Side-chain substitutions in a minibinder against a Purpureocillium thioredoxin domain

The target is a thioredoxin domain-containing protein from the fungus Purpureocillium. The site considered here is a surface of helices and loops bearing aromatic, aliphatic and polar side chains. The binder has 68 residues and two helices. None of these designs has been made or assayed, and every structure and binding outcome is computed.

Target sequence: MAFRVSLRRIASSRPAAAAARNFHATSRAWVKVGDEVPTVELLENSPGNKVNLADEFKAANGYIVGVPGAFTGTCSSKHVPSYINHPNLKKAGQIFVVSVNDPFVMKAWSEQLDPAGETGIRFLADPAAELAKALDVGFDGTAIFGNVRSQRYALKVEDGKITETHIEPDGTGADVSMAEKVLG

Starting binder: DPAWMRDILRAFDRSYEQAIQQARRSRGGGADRREAVRALRRENRLNRRLLVRAMREYAREQRRARAQ

Computed backbone of the complex, before any changes:
């Protein structure tokens, strides 16, 4: 009776035989194309300023860019700057950068990366990892970060649904989710 | 200094100290390691000011909201 339990994407909607075959080779049941944007609550600039991504994407298309942590070297020197400096940024719609951090850290980080606020990129905090859990892109970052963190990823969103997924296969690398891969 | 502010600052400083220790253990010339550590300490100081400012702005808004 040693079945791997995938708690996310195998929920009770699968037939019992299919659930039995979903045997524990890996726990990578990532968000996929066709999924709706989760209805989780994120924070912008302060604990009192709440943002629901699903609601934001009812009004406009765009991208969700997830990072393992604010103020880390790769996020600050490569990943987020690739979007800030991308020639197609203004055509990309709305862009949200999300990290498992508190909203004060995210605000300070946005001021480091985009001090004039001219890019339109919005920096959102996921302090309880609710978005990371809903997208099934969380990992145990305790040894490095002291808590659960998200993998690095980028998601294209059209009409409230995810139409492209760019999730780093090693979790924290900067390749498939870089703006040149995502925005062209 | 409210406890929540001190907790956030402690975690922030700890993450920079971890980055600094990683830079000290990296391979390469000693001058390169020293330069990386100096850059991380400068970055820590600058970003710490931004973080403190954000927290103080929030605390001021909470006081104003309660006074009304």
């Amino acid at each position: 009776m040693a079945f791997r339990v995938s708690l996310r994407r195998i929920a009770s909607s699968r037939p019992a035989a299919a659930a039995a075959r979903n045997f524990h080779a890996t726990s990578r049941a990532w968000v996929k194309v066709g999924d709706e944007v989760p209805t989780v609550e994120l924070l912008e600039n302060s604990p009192g300023n709440k943002v629901n991504l699903a609601d934001e994407f009812k009004a406009a298309n765009g991208y969700i860019v997830g990072v393992p942590g604010a103020f880390t070297g790769t996020c600050s020197s490569k990943h987020v700057p690739s979007y800030i400096n991308h020639p197609n940024l203004k055509k990309a719609g709305q862009i949200f950068v999300v990290s498992v951090n508190d909203p004060f850290v995210m605000k300070a980080w946005s001021e480091q990366l985009d001090p004039a606020g001219e890019t339109g990129i919005r920096f959102l905090a996921d302090p309880a990892a609710e978005l990371a859990k809903a997208l099934d892109v969380g990992f145990d970052g305790t040894a490095i970060f002291g808590n659960v963190r998200s993998q690095r990823y980028a998601l294209k969103v059209e009409d409230g649904k995810i139409t492209e997924t760019h999730i780093e296969p090693d979790g924290t690398g900067a390749d498939v989710s870089m703006a040149e891969k995502v925005l062209g | 200094d409210p406890a929540w502010m001190r907790d956030i600052l402690r975690a922030f400083d700890r993450s920079y100290e971890q980055a600094i220790q990683q830079a000290r253990r990296s391979r390469g010339g000693g001058a390169d390691r020293r330069e990386a550590v100096r850059a991380l300490r400068r970055e820590n100081r600058l970003n710490r000011r931004l973080l403190v400012r954000a927290m103080r702005e929030y605390a001021r808004e909470q006081r104003r909201a309660r006074a009304q």

The first candidate carries L51E in the binder's second helix. The starting design has no reliable placement on the target, so L51 has no assignable partners. Per the model, the substitution probably impairs recognition. The variant is also unplaced, and contacts cannot explain the loss.

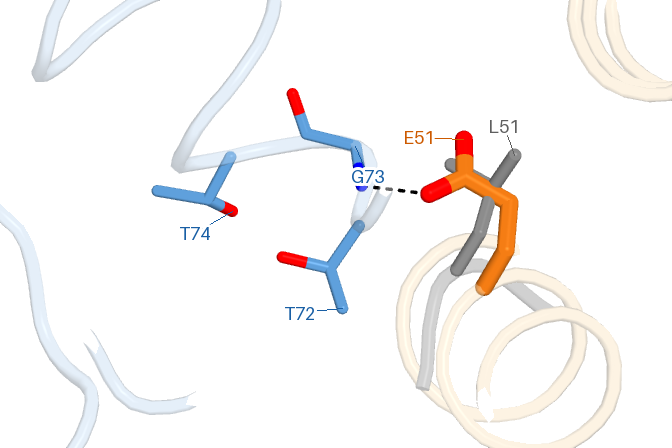
L51E near target T72, G73 and T74, with the old binder laid onto the new pose, the old side chain gray, the new one orange and target residues blue. In every panel, a dashed line is a polar contact in that particular model; some don't hold up in repeat predictions, and the text doesn't count them.

The next candidate combines I8V in the first helix with A39Q in the second, neither position having known partners. In terms of predicted binding, this is a step backward from the starting design. The placement remains uncertain and offers no explanation.

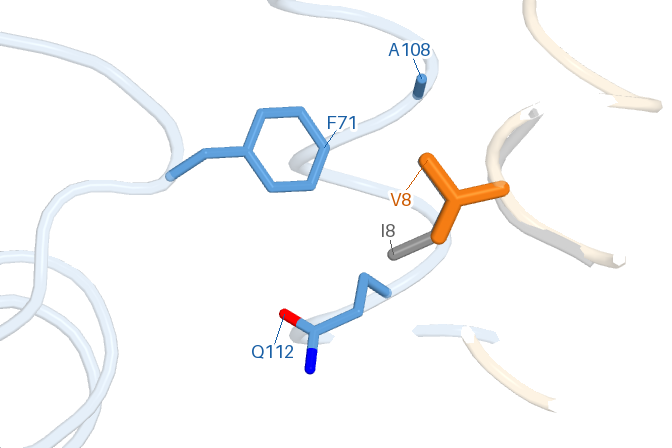
I8V near target F71, A108 and Q112, with the old binder laid onto the new pose.

The binder is next altered by E43I and L50Y, both at second-helix positions without defined contacts. Its modelled grip is thereby loosened. Neither the added hydrophobic group nor the aromatic ring yields a dependable complex.

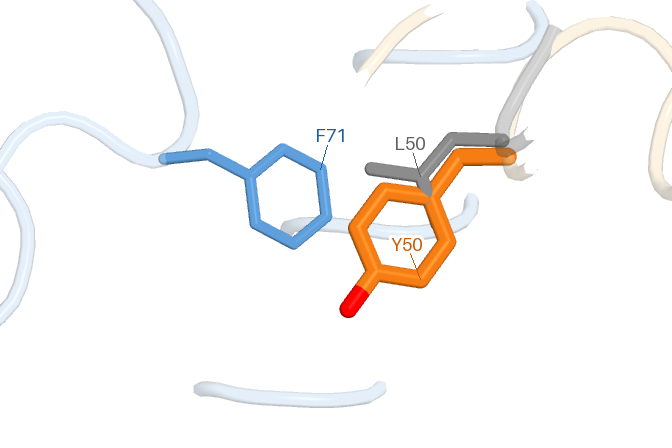
L50Y near target F71, with the old binder laid onto the new pose.

F12V and E43R shrink a first-helix side chain and reverse a second-helix charge, again with no established partners. The likely effect is weaker predicted binding. This variant is not placed reliably either, so the starting design is retained.

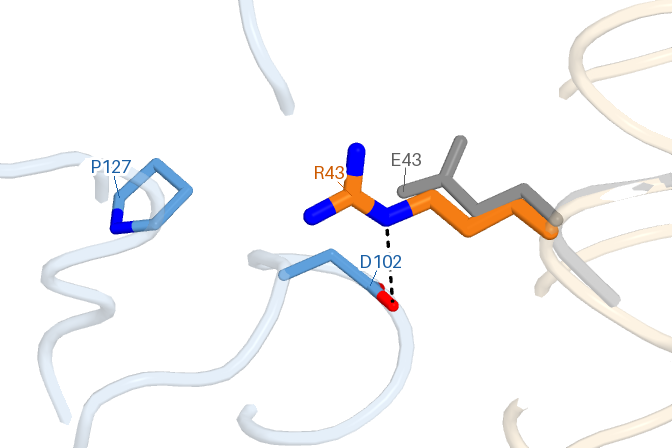
E43R near target D102 and P127, with the old binder laid onto the new pose.

W4Y and A19Q change two first-helix residues whose contacts are likewise unknown. The pair registers as a predicted improvement on the starting design. A defined complex appears, in which Y4 grazes target P47 and F104, and Q19 hydrogen-bonds to the backbone of target F71. Glutamine offers a polar group that alanine lacks and may help position the helix, although neither substitution is isolated. Both are carried forward.

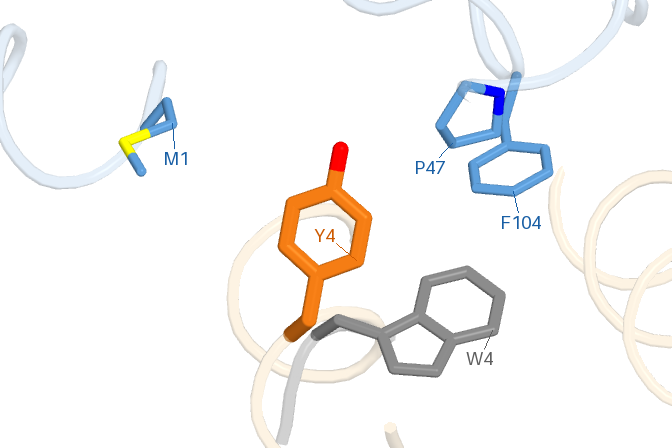
W4Y near target M1, P47 and F104, with the old binder laid onto the new pose.

R10W and R14Q replace first-helix arginines that make no persistent target contact. Under these substitutions, computed affinity moves sharply downward, and the placement becomes unreliable. Contacts do not account for this; the arginines may support the binder's own helix or its charge balance.

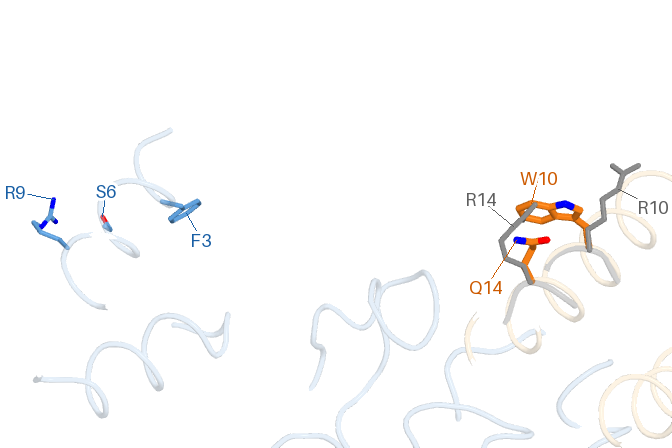
R10W and R14Q, with target F3, S6 and R9.

Another candidate carries I8L and F12I in the first helix, where I8 rests against target D102 and F104, and F12 against target F71. Per the model, recognition is probably severely impaired. No dependable complex remains. Both replacements are hydrophobic, which suggests that branching at position 8, the ring at position 12, or both matter beyond hydrophobicity.

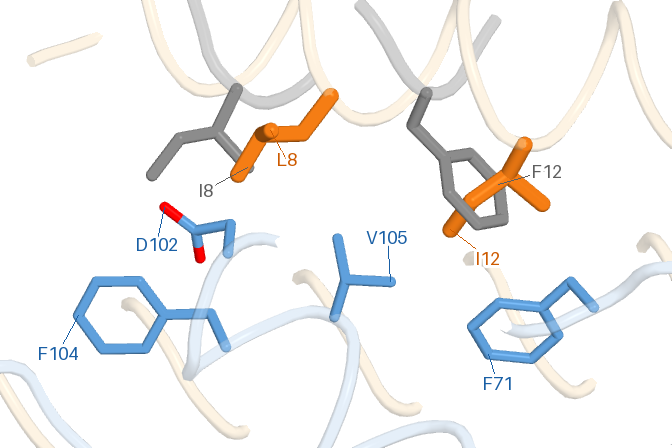
I8L and F12I, with target F71, D102, F104 and V105.

In the second helix, L51I changes a residue lying against target F104 and V105, and E57I replaces one that forms a salt bridge with target K107. In terms of predicted binding, this is a long step backward from the best design so far. The binder loses its defined position. Isoleucine cannot form the salt bridge, and its branching near the backbone may fit poorly at 51; either could be responsible.

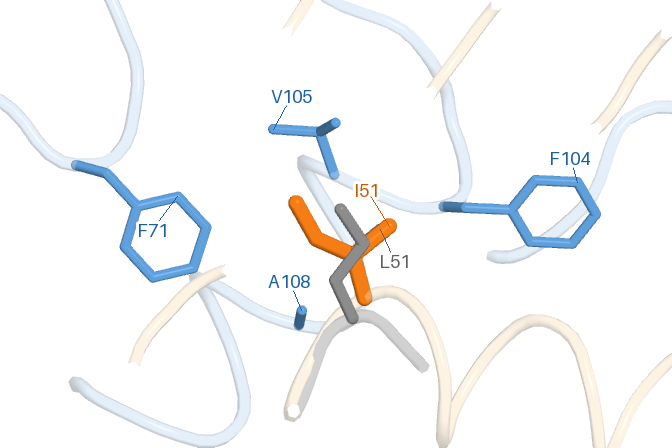
L51I, with target F71, F104, V105 and A108.

The binder is then altered by R27G, at a loop residue with no lasting target contact, and A54V, at a second-helix residue touching target F104 and K107. Its modelled grip is thereby greatly tightened. G27 stays clear of the target, while V54 keeps both partners and reaches A108. Binder Y4 settles against P47, F12 gains V105, and S15 hydrogen-bonds to the F145 backbone. Meanwhile, binder Y16 and Q19 lose their F71 contacts, and Y58 leaves P47. Valine plausibly fills space that alanine left empty, though glycine may contribute by easing the turn. Both substitutions are kept.

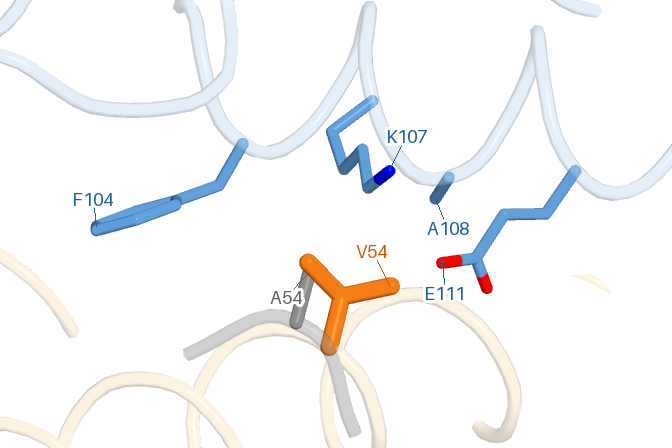
A54V, with target F104, K107, A108 and E111.

Q18Y replaces a first-helix residue nestled against target I144 and F145, while E43R replaces a second-helix residue that only brushes target F71. The likely effect is much weaker predicted binding, with no reliable placement. Tyrosine may be too bulky here, but E43R also appeared in an earlier losing pair.

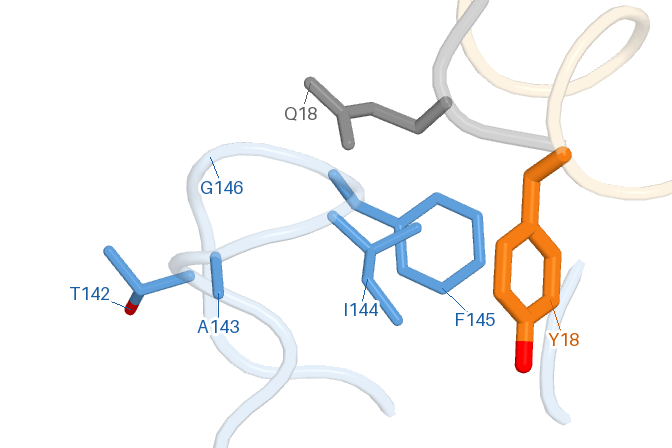
Q18Y, with target T142, A143, I144, F145 and G146.

The next candidate pairs Q19H with L50A. Binder Q19 now touches target F145 and shares a backbone-to-backbone hydrogen bond with I144, while L50 lies against F71, A108 and Q112. The result is a large predicted regression from the best design so far. H19 contacts T72 instead, and A50 scarcely reaches A108. Binder F12 loses V105, and S15 and Q18 lose F145, although Y16 gains a hydrogen bond to the F71 backbone and Y58 regains P47. Shortening the leucine may leave a gap, while histidine may shift the first helix.

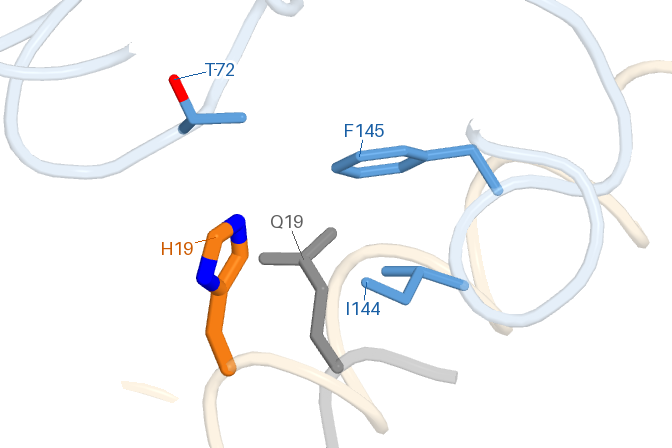
Q19H, with target T72, I144 and F145.

S15E alone replaces the first-helix serine that hydrogen-bonds to the backbone of target F145. Under this substitution, computed affinity falls steeply, and the complex is no longer well defined. A long, charged side chain probably fits badly so close to the target's backbone.

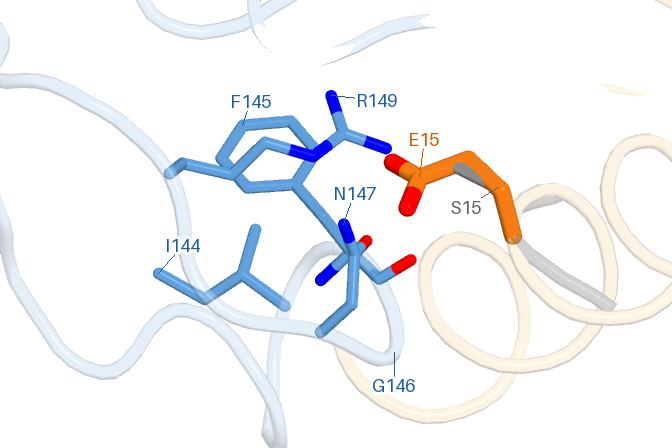
S15E near target I144, F145, G146 and R149, with the variant laid onto the earlier design's pose.

I8L is now paired with N47Y. Binder I8 contacts target D102 and F104, while N47, in the second helix, touches F71 and hydrogen-bonds to Q112. Per the model, recognition probably suffers greatly, and the placement becomes uncertain. Tyrosine could crowd F71 and break the hydrogen bond, but I8L has already accompanied one large loss.

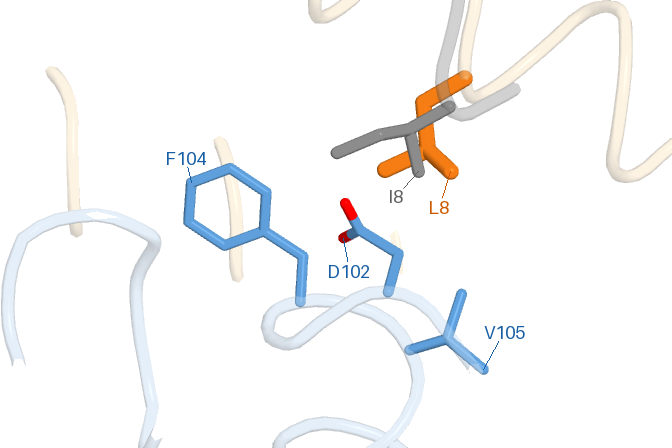
I8L, with target D102, F104 and V105.

P2S changes a residue at the start of the first helix with no steady partner on the target. In terms of predicted binding, it is an improvement over the best design so far. S2 makes no lasting contact either. Binder Y16 regains F71 and Y58 regains P47, while L50 leaves F71 and S15 loses its hydrogen bond to F145. The effect appears indirect, perhaps through the way the helix begins. P2S is carried forward.

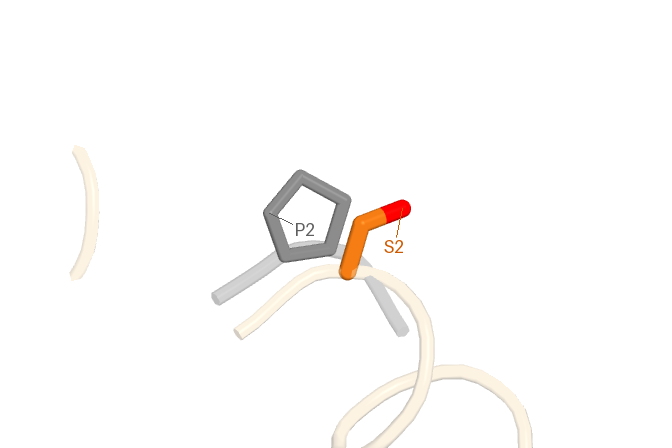
P2S, with no target residue close enough to be drawn.

The binder is altered by I8V and S15T, where I8 rests on target D102 and F104, and S15 now only skims I144 and F145. Its modelled grip is thereby greatly loosened, and no trustworthy placement remains. Valine may fall short of F104, or threonine's extra methyl group may crowd a position suited to serine.

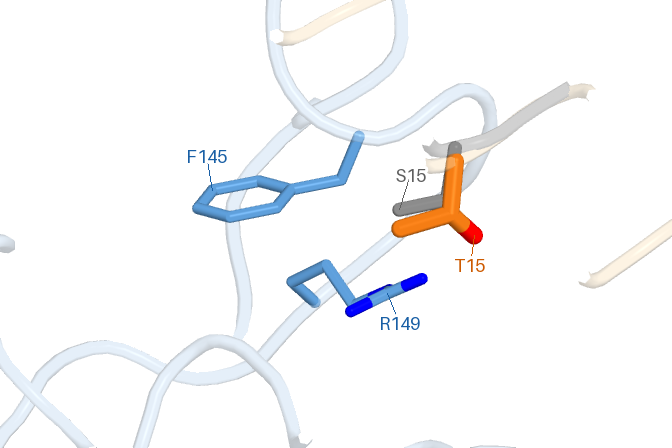
S15T near target F145 and R149, with the variant laid onto the earlier design's pose.

Q22V replaces a first-helix residue in slight contact with target I144, and V54E replaces the valine set against F104, K107 and A108. The likely effect is far weaker predicted binding. V22 makes no steady contact. E54 retains K107 and A108 but loses F104 and sits near the like charge of target E111. Repulsion and lost hydrophobic contact are plausible causes, although Q22V may contribute.

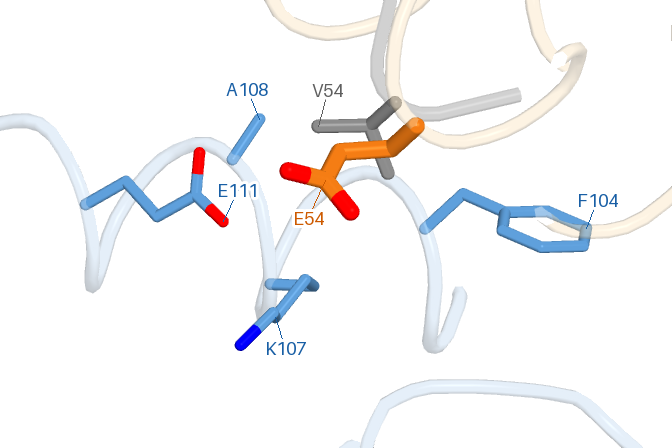
V54E, with target F104, K107, A108 and E111.

S15E is combined with L46R. Binder S15 lightly touches target I144 and F145, whereas L46, in the second helix, has no persistent partner. The pair registers as a large predicted regression, without a reliable complex. Since S15E was damaging alone, little can be inferred about L46R.

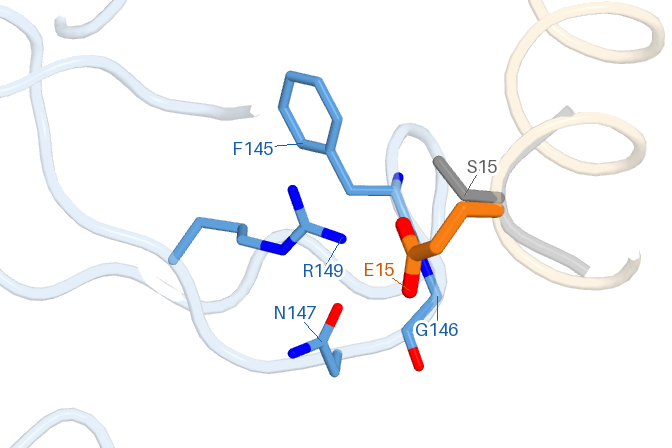
S15E near target F145, G146, N147 and R149, with the variant laid onto the earlier design's pose.

Another candidate joins S15E, at the same lightly touching serine, to M5Q, at a first-helix methionine lying against target F104. Under these substitutions, computed affinity drops sharply, and the placement is again uncertain. A polar amide may suit F104 less well than methionine, but S15E could explain the loss by itself.

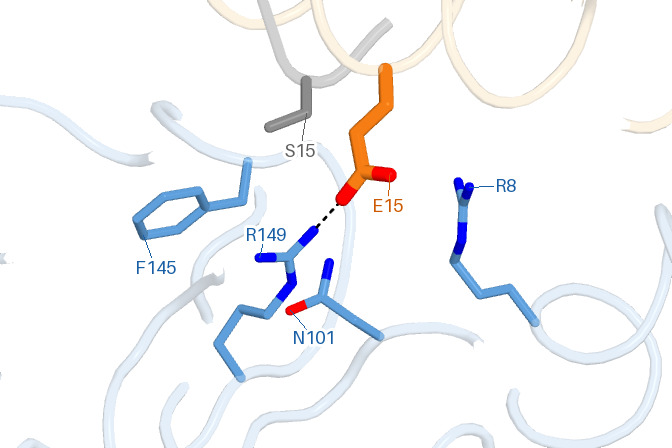
S15E, with target R8, N101, F145 and R149.

The best design overall carries P2S, W4Y, A19Q, R27G and A54V. It has a confidently modelled interface and is predicted to bind far better than the starting design.

Final binder: DSAYMRDILRAFDRSYEQQIQQARRSGGGGADRREAVRALRRENRLNRRLLVRVMREYAREQRRARAQ

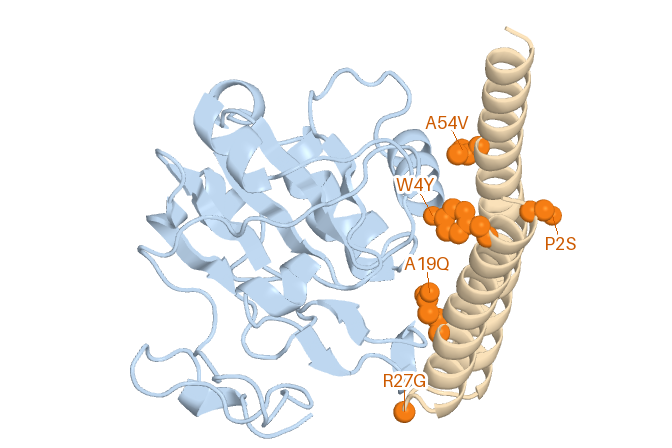
The final complex, with the target pale blue, the binder pale orange and side chains that differ from the start shown as orange spheres.

The predictions favor a binder that surrounds target F104 with hydrophobic side chains from both helices, here Y4, M5, I8, L51, V54, M55 and Y58. The two tyrosines also meet target P47, while L50, L51 and V54 cover A108. Position 54 appears to suit a compact nonpolar residue, and an acid there, beside target E111, is disfavored. Around target F71, the favored arrangement uses the aromatic F12 and Y16 together with N47, whose amide hydrogen-bonds to Q112. Binder Q18 and Q19 meet target I144 and T72, and position 15 appears to need a small side chain such as serine, even without its hydrogen bond.

The clearest thing to avoid is glutamate at 15. Evidence from paired substitutions also argues, less directly, against reshaping I8, F12 or L51, shortening L50, placing tyrosine at 18 or 47, and removing E57, R10 or R14. Positions away from the target deserve attention too, since the predictions favor serine over proline at position 2 although neither steadily touches it.